Minibinder design review: Stage 0 sporulation protein A homolog

The target is a Stage 0 sporulation protein A homolog from Lachnospiraceae, possibly just one domain of it.

Target sequence: MRTILAVDDRKEILAGIEQLLSGECQVIAVSSRAMALKFLQQRLPHLVLVNTEMAEMDGLRLYVEMRENEKWEKIPVEKITYPFDAAALKQRVEMLLLEGAQEDNAYLPVIKDGRITEIPVDQIECVEIYDQVVIVRLQYQELRTRMTAGHIKKCLGERFLNVGDGLLINKKLIQNVSEGILYMKSGREHVLPLYERKKLTEQVKKMLLIERAGEA

Starting binder: SLSDEEKEEMLKAIKKFFKNQKNGEINPEAERAAIKLIKYLDGQDTSETKAQLLEYYKILGEYNR

Co-folded model of the target and the binder:
Amino acid sequence: MRTILAVDDRKEILAGIEQLLSGECQVIAVSSRAMALKFLQQRLPHLVLVNTEMAEMDGLRLYVEMRENEKWEKIPVEKITYPFDAAALKQRVEMLLLEGAQEDNAYLPVIKDGRITEIPVDQIECVEIYDQVVIVRLQYQELRTRMTAGHIKKCLGERFLNVGDGLLINKKLIQNVSEGILYMKSGREHVLPLYERKKLTEQVKKMLLIERAGEA
Amino acid sequence: SLSDEEKEEMLKAIKKFFKNQKNGEINPEAERAAIKLIKYLDGQDTSETKAQLLEYYKILGEYNR
């Protein structure tokens, strides 16, 4: 279950956020910058909702402290607005949680059957991005979801090779490349696009040489 | 030093930066400018000149358009 840290010195606002979002995620409501920092030192939330008009600039101070800390700098921060547009806030929160507010290199969050499911990135063989659907392929199963290409690439990072035409391939699961075909350890094959073929072939060969040298 | 009116205008620009911040897409130059102004207004970093602070304010103004 995803965690949202809500920071506002107004109790009625925190209660409203909890009531609005508690069915979809865990809401941790705190009334001060100090309490928010204590939580952040123990756990990383997936989203921070903050009142930027809190007394003594506490909301703005928290924002700066988060952006200047390498552990926290990628956590999305959203301004609390009042009164709430409940549908807009729920949709905004869902989009933020899916679009990689946390770069957790271990897991890729996807929507499956109306729920957020976390897929271990090391088990993903490839990701196929189409106009209206993203297919996440593991060795023996696949999941269909909607995510933006930019946020998928950000979540997967440099562990995946972008081979063009919406195809991202897990570098660790590549077995070989030969005659413009990339061979996966599972036996799956991918034809490299012609005008990127020389560049991608050289990149894969370098990766395999480094991997095999590290194994010796 | 900045007048109270100048500080209020800078705070308004900072708040508008948060309003315009959508879908996890962050303009790095605008964010840096916002952070610099926040730190000055909070009294954390007073080494900035008035000219530098006004430049950060202009950067936020361009982003906020």

All structures and outcomes here are computed predictions, and none has been measured in an experiment.

Mutant 1. Our calculations indicate that K to E at binder position 22 is neutral toward complex formation. Neither side chain makes a lasting contact with the target from this loop, which probably explains why a charge reversal matters so little. The starting design remains the current lead.

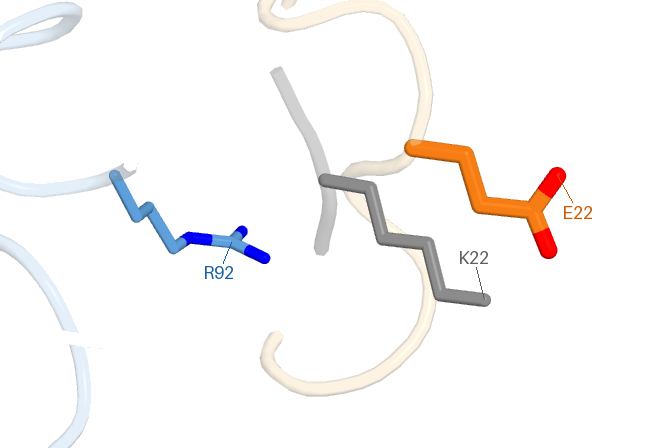
K to E at position 22 is shown with the old side chain in gray, the new one in orange and target R92 in blue. Each close-up shows one of several predicted models, with close polar atoms joined by dashes; the text counts only contacts that most of the models share.

Mutant 2. With F to H at position 18, predicted association is strongly disfavored relative to the current lead. From helix 1, F18 rests against target T52, L60, Y63 and K79, whereas the mutant has no reliable binding pose. Histidine keeps a ring but is smaller and more polar, so it is probably a poor partner for this largely nonpolar surface. F18 stays.

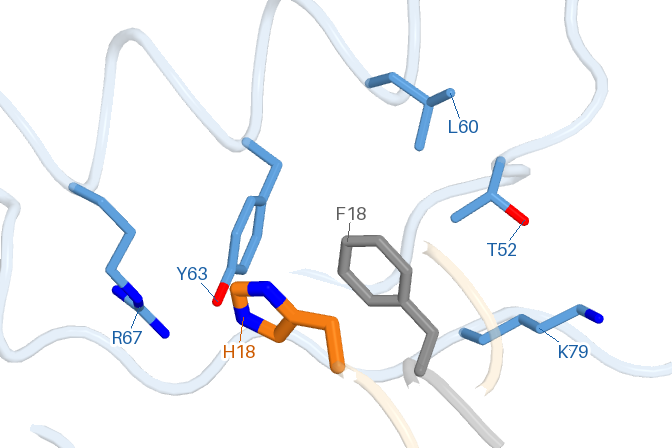
F to H at position 18, overlaid on the earlier pose, is shown with target T52, L60, Y63, R67 and K79.

Mutant 3. With L to A at position 11, the binder appears to match the current lead in modelled binding. L11, in helix 1, only grazes target L60. Alanine makes no persistent contact, and binder F18 also loses touch with target K79. The leucine seems to contribute little, and the mutation is not carried forward.

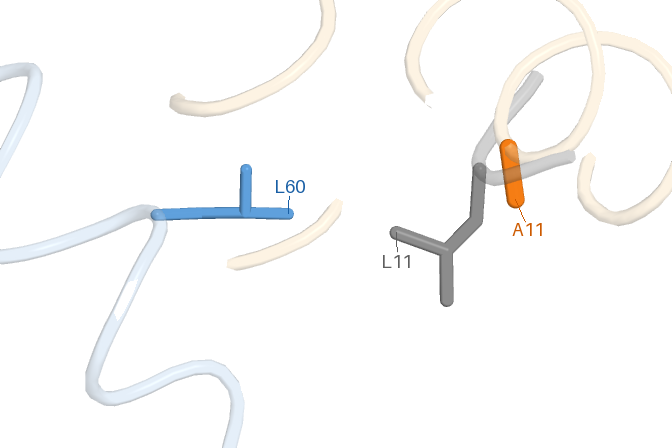
L to A at position 11 is shown with target L60.

Mutant 4. The calculations indicate that I to W at position 35 strongly disfavors complex formation. I35, in helix 2, lies against target V64 and R67, but the tryptophan mutant cannot be placed with confidence. The bulky ring probably does not fit where the two helical surfaces meet. I35 is retained.

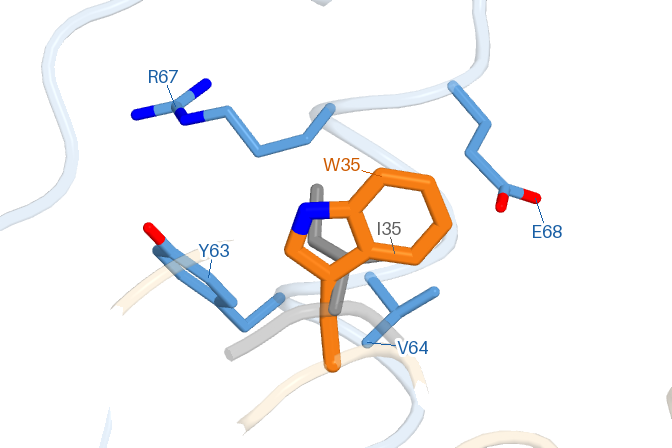
I to W at position 35 is shown with target Y63, V64, R67 and E68.

Mutant 5. For the binder carrying I to T at position 14, computed association falls far below that of the current lead. I14, in helix 1, meets target L60, and no dependable pose emerges with threonine. The new side chain is also branched, but it is shorter and brings a hydroxyl to a hydrocarbon contact, which likely accounts for the loss. I14 stays.

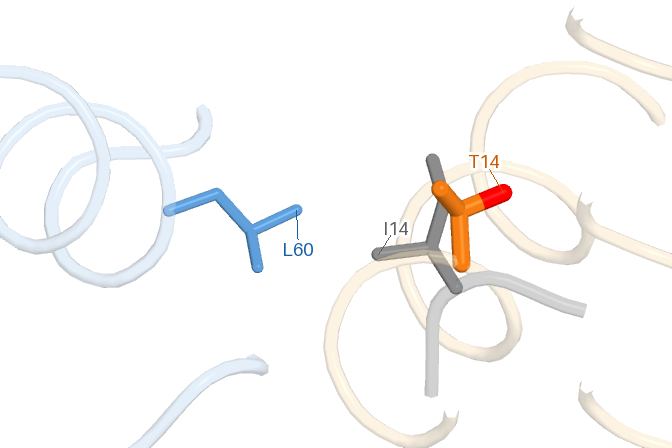
I to T at position 14, overlaid on the earlier pose, is shown with target L60.

Mutant 6. With E to L at position 31 and D to Y at position 42, the binder is predicted to underperform the current lead badly. Both sit in helix 2. E31 lies against target Y63 and R67, with a hydrogen bond to the first and a salt bridge to the second. D42 touches target M57 and pairs with target R61. Neither replacement can form a salt bridge, and the pose becomes uncertain. The cost cannot be divided between the mutations, and both are dropped.

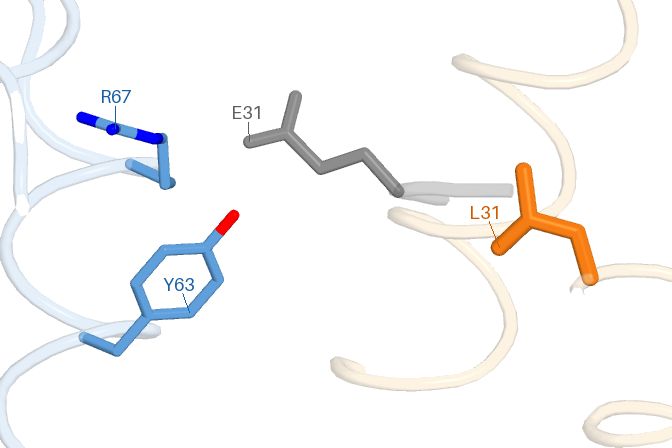
E to L at position 31, overlaid on the earlier pose, is shown with target Y63 and R67.

Mutant 7. In our calculations, Q to E at position 21 is neutral toward complex formation. Q21, in a loop, brushes target Y63, V77 and R92, while glutamate forms a salt bridge with target K79. An ion pair on a flexible loop may gain little over interacting with water. The current lead is unchanged.

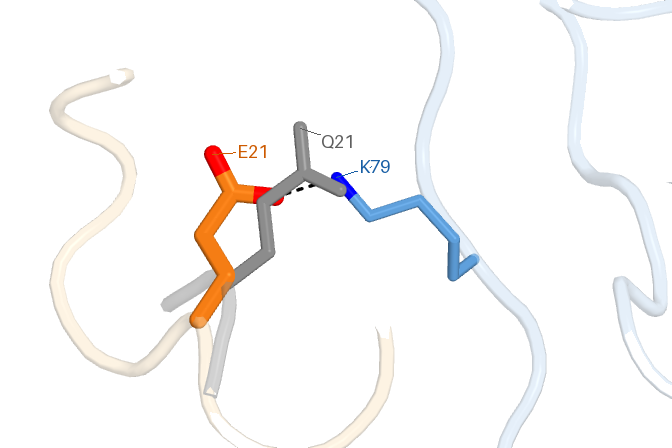
Q to E at position 21 is shown with target K79, with the old binder overlaid on the new pose.

Mutant 8. For the binder with I to V at position 38, predicted association is on par with the current lead. Valine preserves this helix 2 residue's contacts with target L60 and V64, although binder F18 no longer reaches target K79. A slightly smaller aliphatic side chain apparently suffices, but offers no gain, so I38 stays.

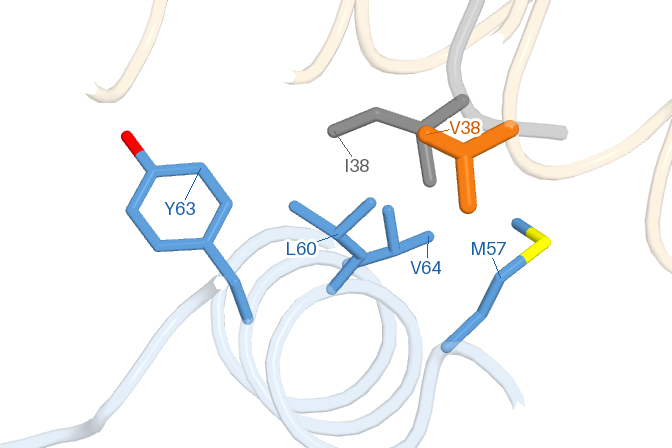
I to V at position 38 is shown with target M57, L60, Y63 and V64.

Mutant 9. With K to F at position 15, the binder appears to underperform the current lead in the model. K15, in helix 1, lies against target E53 and forms a salt bridge with it. The phenylalanine mutant has no trustworthy pose. A nonpolar ring plausibly suits this charged part of the target poorly, and the mutation is set aside.

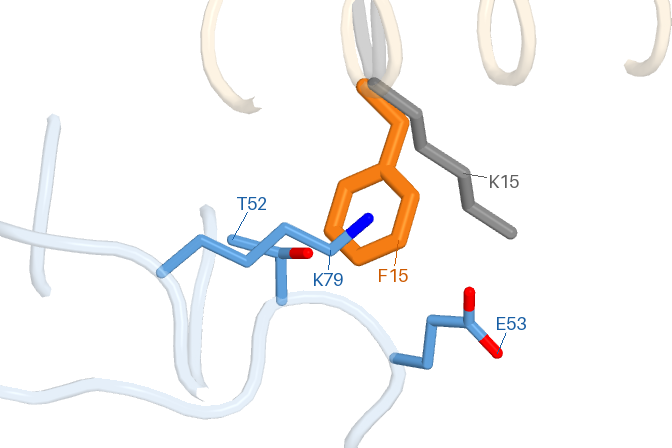
K to F at position 15, overlaid on the earlier pose, is shown with target T52, E53 and K79.

Mutant 10. Our calculations indicate that E to D at position 31 favors complex formation. Aspartate keeps the hydrogen bond and packing with target Y63 and the salt bridge with target R67, giving up only the packing against R67. The contacts alone do not explain the gain, though a shorter acid may have less flexibility to lose on binding. This mutant becomes the current lead.

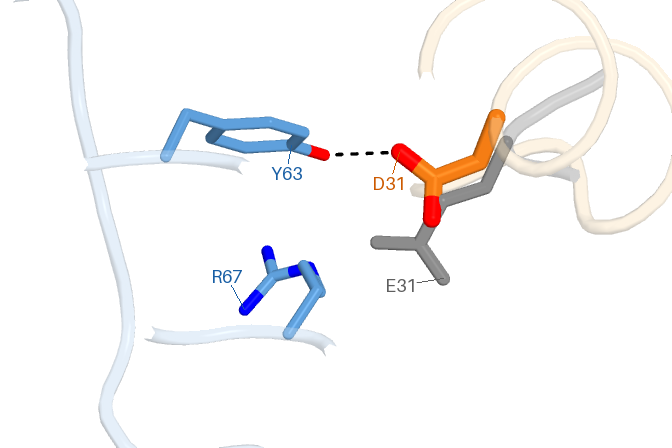
E to D at position 31 is shown with target Y63 and R67.

Mutant 11. With L to H at position 11 and I to D at position 26, predicted association is heavily disfavored relative to the current lead. H11 rests on target M57, where leucine skimmed target L60. In the loop, D26 loses isoleucine's faint contact with target R67. Elsewhere, binder Q21 gains a hydrogen bond to target Y63, and M57 trades its contact with binder L41 for one with binder D42. These shifts do not clearly explain so large a drop, and neither mutation can be singled out. Both are discarded.

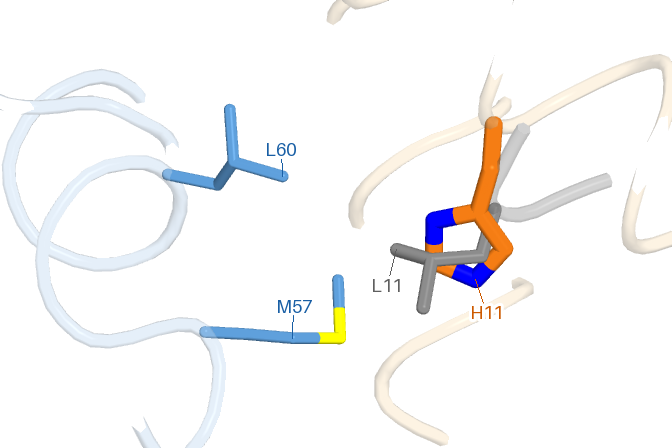
L to H at position 11 is shown with target M57 and L60.

Mutant 12. With L to Y at position 11 and D to S at position 42, the binder is expected to outbind the current lead. Y11 packs against target L60, which leucine hardly reached. D42 in the current lead touches target R61 and forms a salt bridge with it; S42 gives up the bridge but contacts both R61 and target M57. Better packing may outweigh the lost ion pair, although neither mutation is tested alone. Both join D31 in the new lead.

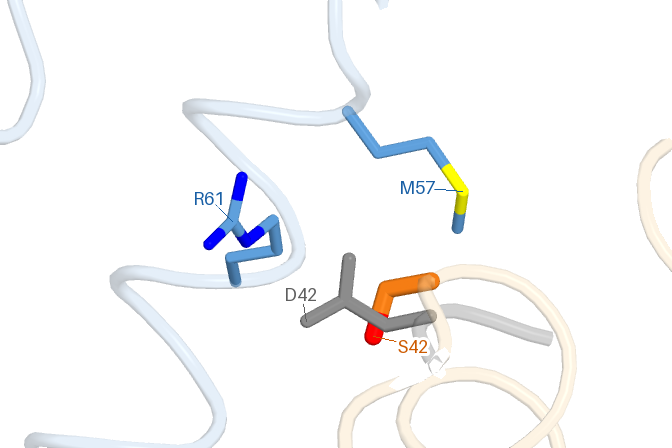
D to S at position 42 is shown with target M57 and R61.

Mutant 13. The calculations show I to G at position 14 strongly disfavoring complex formation. Glycine removes the side chain that covers target L60 and can also destabilize a helix, and the model finds no convincing pose. Together with the threonine result, this suggests that the position needs a substantial nonpolar side chain. I14 is kept.

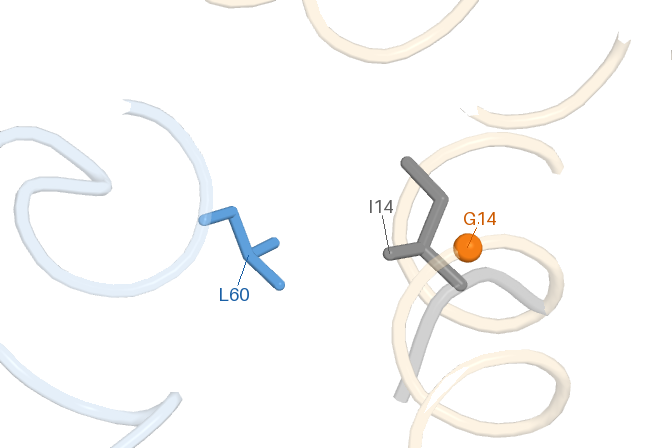
I to G at position 14 is shown with target L60.

Mutant 14. For the binder carrying I to Y at position 35, modelled association is far less favorable than for the current lead. Isoleucine's fit against target V64 and R67 gives way to an uncertain pose, as it does with tryptophan. The two results suggest too little room for a large aromatic ring, so I35 stays.

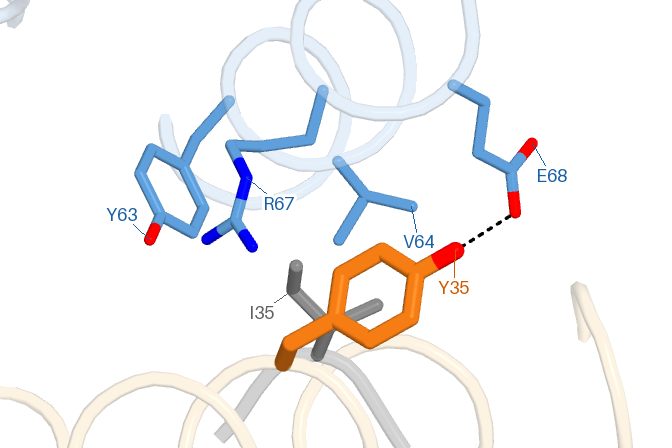
I to Y at position 35 is shown with target Y63, V64, R67 and E68.

Mutant 15. With K to E at position 15, the binder appears to outbind the current lead in the prediction. In that lead, K15 touches target E53 but no longer forms a salt bridge. E15 keeps the contact and adds a hydrogen bond to target T52 and a salt bridge with target K79. These seem to outweigh the like charge of nearby E53, and phenylalanine could supply neither. The mutation is carried into the new lead.

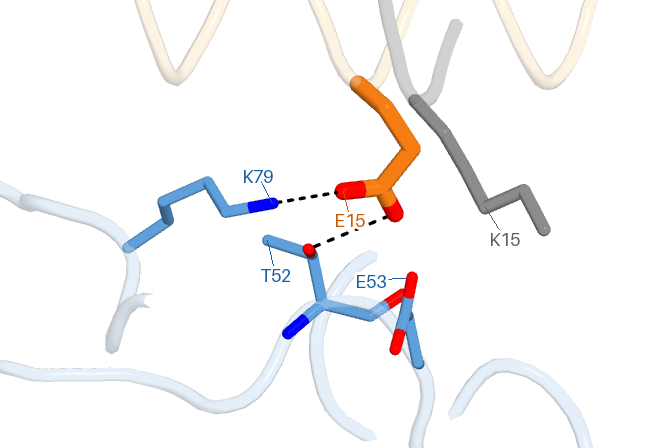
K to E at position 15 is shown with target T52, E53 and K79.

Mutant 16. Our calculations indicate that E to D at position 25 disfavors complex formation. Neither acid holds a steady contact with the target from this loop, so the contacts leave the result unexplained. An effect on the loop's shape is possible. E25 is retained.

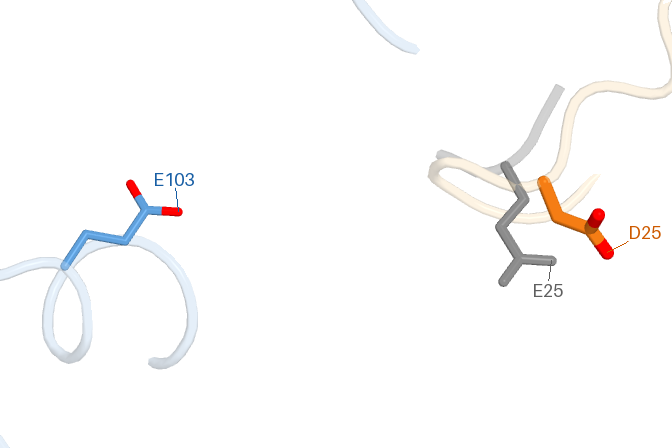
E to D at position 25 is shown with target E103.

Mutant 17. With L to Y at position 41, predicted association is strongly disfavored relative to the current lead. Both side chains reach target M57 from helix 2. In the mutant, binder S42 gains a backbone hydrogen bond with target R61, while binder Y11, which rests on M57 in the current lead, loses that contact. The larger ring may disturb the packing around M57. L41 stays.

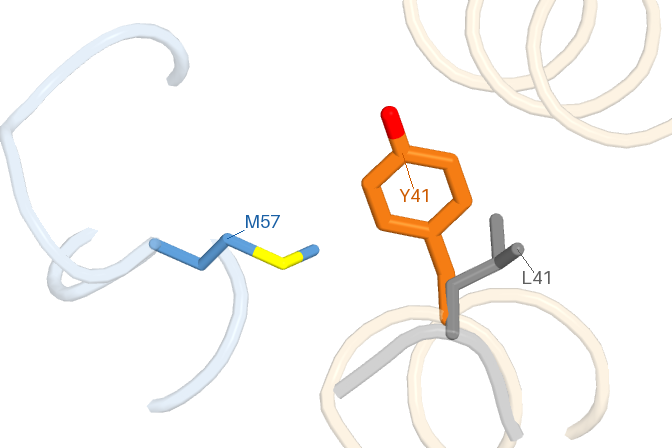
L to Y at position 41 is shown with target M57, with the old binder overlaid on the new pose.

The best design overall is mutant 15, which carries L to Y at position 11, K to E at position 15, E to D at position 31 and D to S at position 42. It is predicted to bind far better than the starting design, with a confidently modelled interface.

Final binder: SLSDEEKEEMYKAIEKFFKNQKNGEINPEADRAAIKLIKYLSGQDTSETKAQLLEYYKILGEYNR

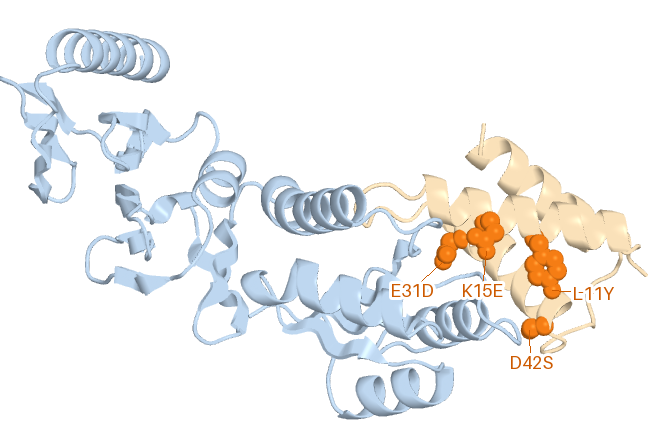
The final complex shows the target in pale blue, the binder in pale orange and the side chains that differ from the start as orange spheres.

The predictions favor a closely fitted nonpolar center over target M57, L60, Y63 and V64. On the binder, that means isoleucine at 14, phenylalanine at 18, isoleucine at 35, isoleucine or valine at 38, and leucine at 41. Tyrosine at 11 and serine at 42 both contact target M57 in the final model, but they are supported only as a pair.

Around this center, the predictions favor binder acids with specific partners: glutamate at 15 for target T52 and K79, and aspartate at 31 for target Y63 and R67. Binder K39 touches target V64 and pairs with target E68, though its importance is untested. Making binder loop position 21 or 22 acidic brings no predicted gain, even with a new salt bridge.

The models argue against shrinking binder position 14 or making it polar, and against histidine at 18, phenylalanine at 15, large aromatics at 35, tyrosine at 41 and aspartate at 25. They also disfavor two combinations, leucine at 31 with tyrosine at 42, and histidine at 11 with aspartate at 26.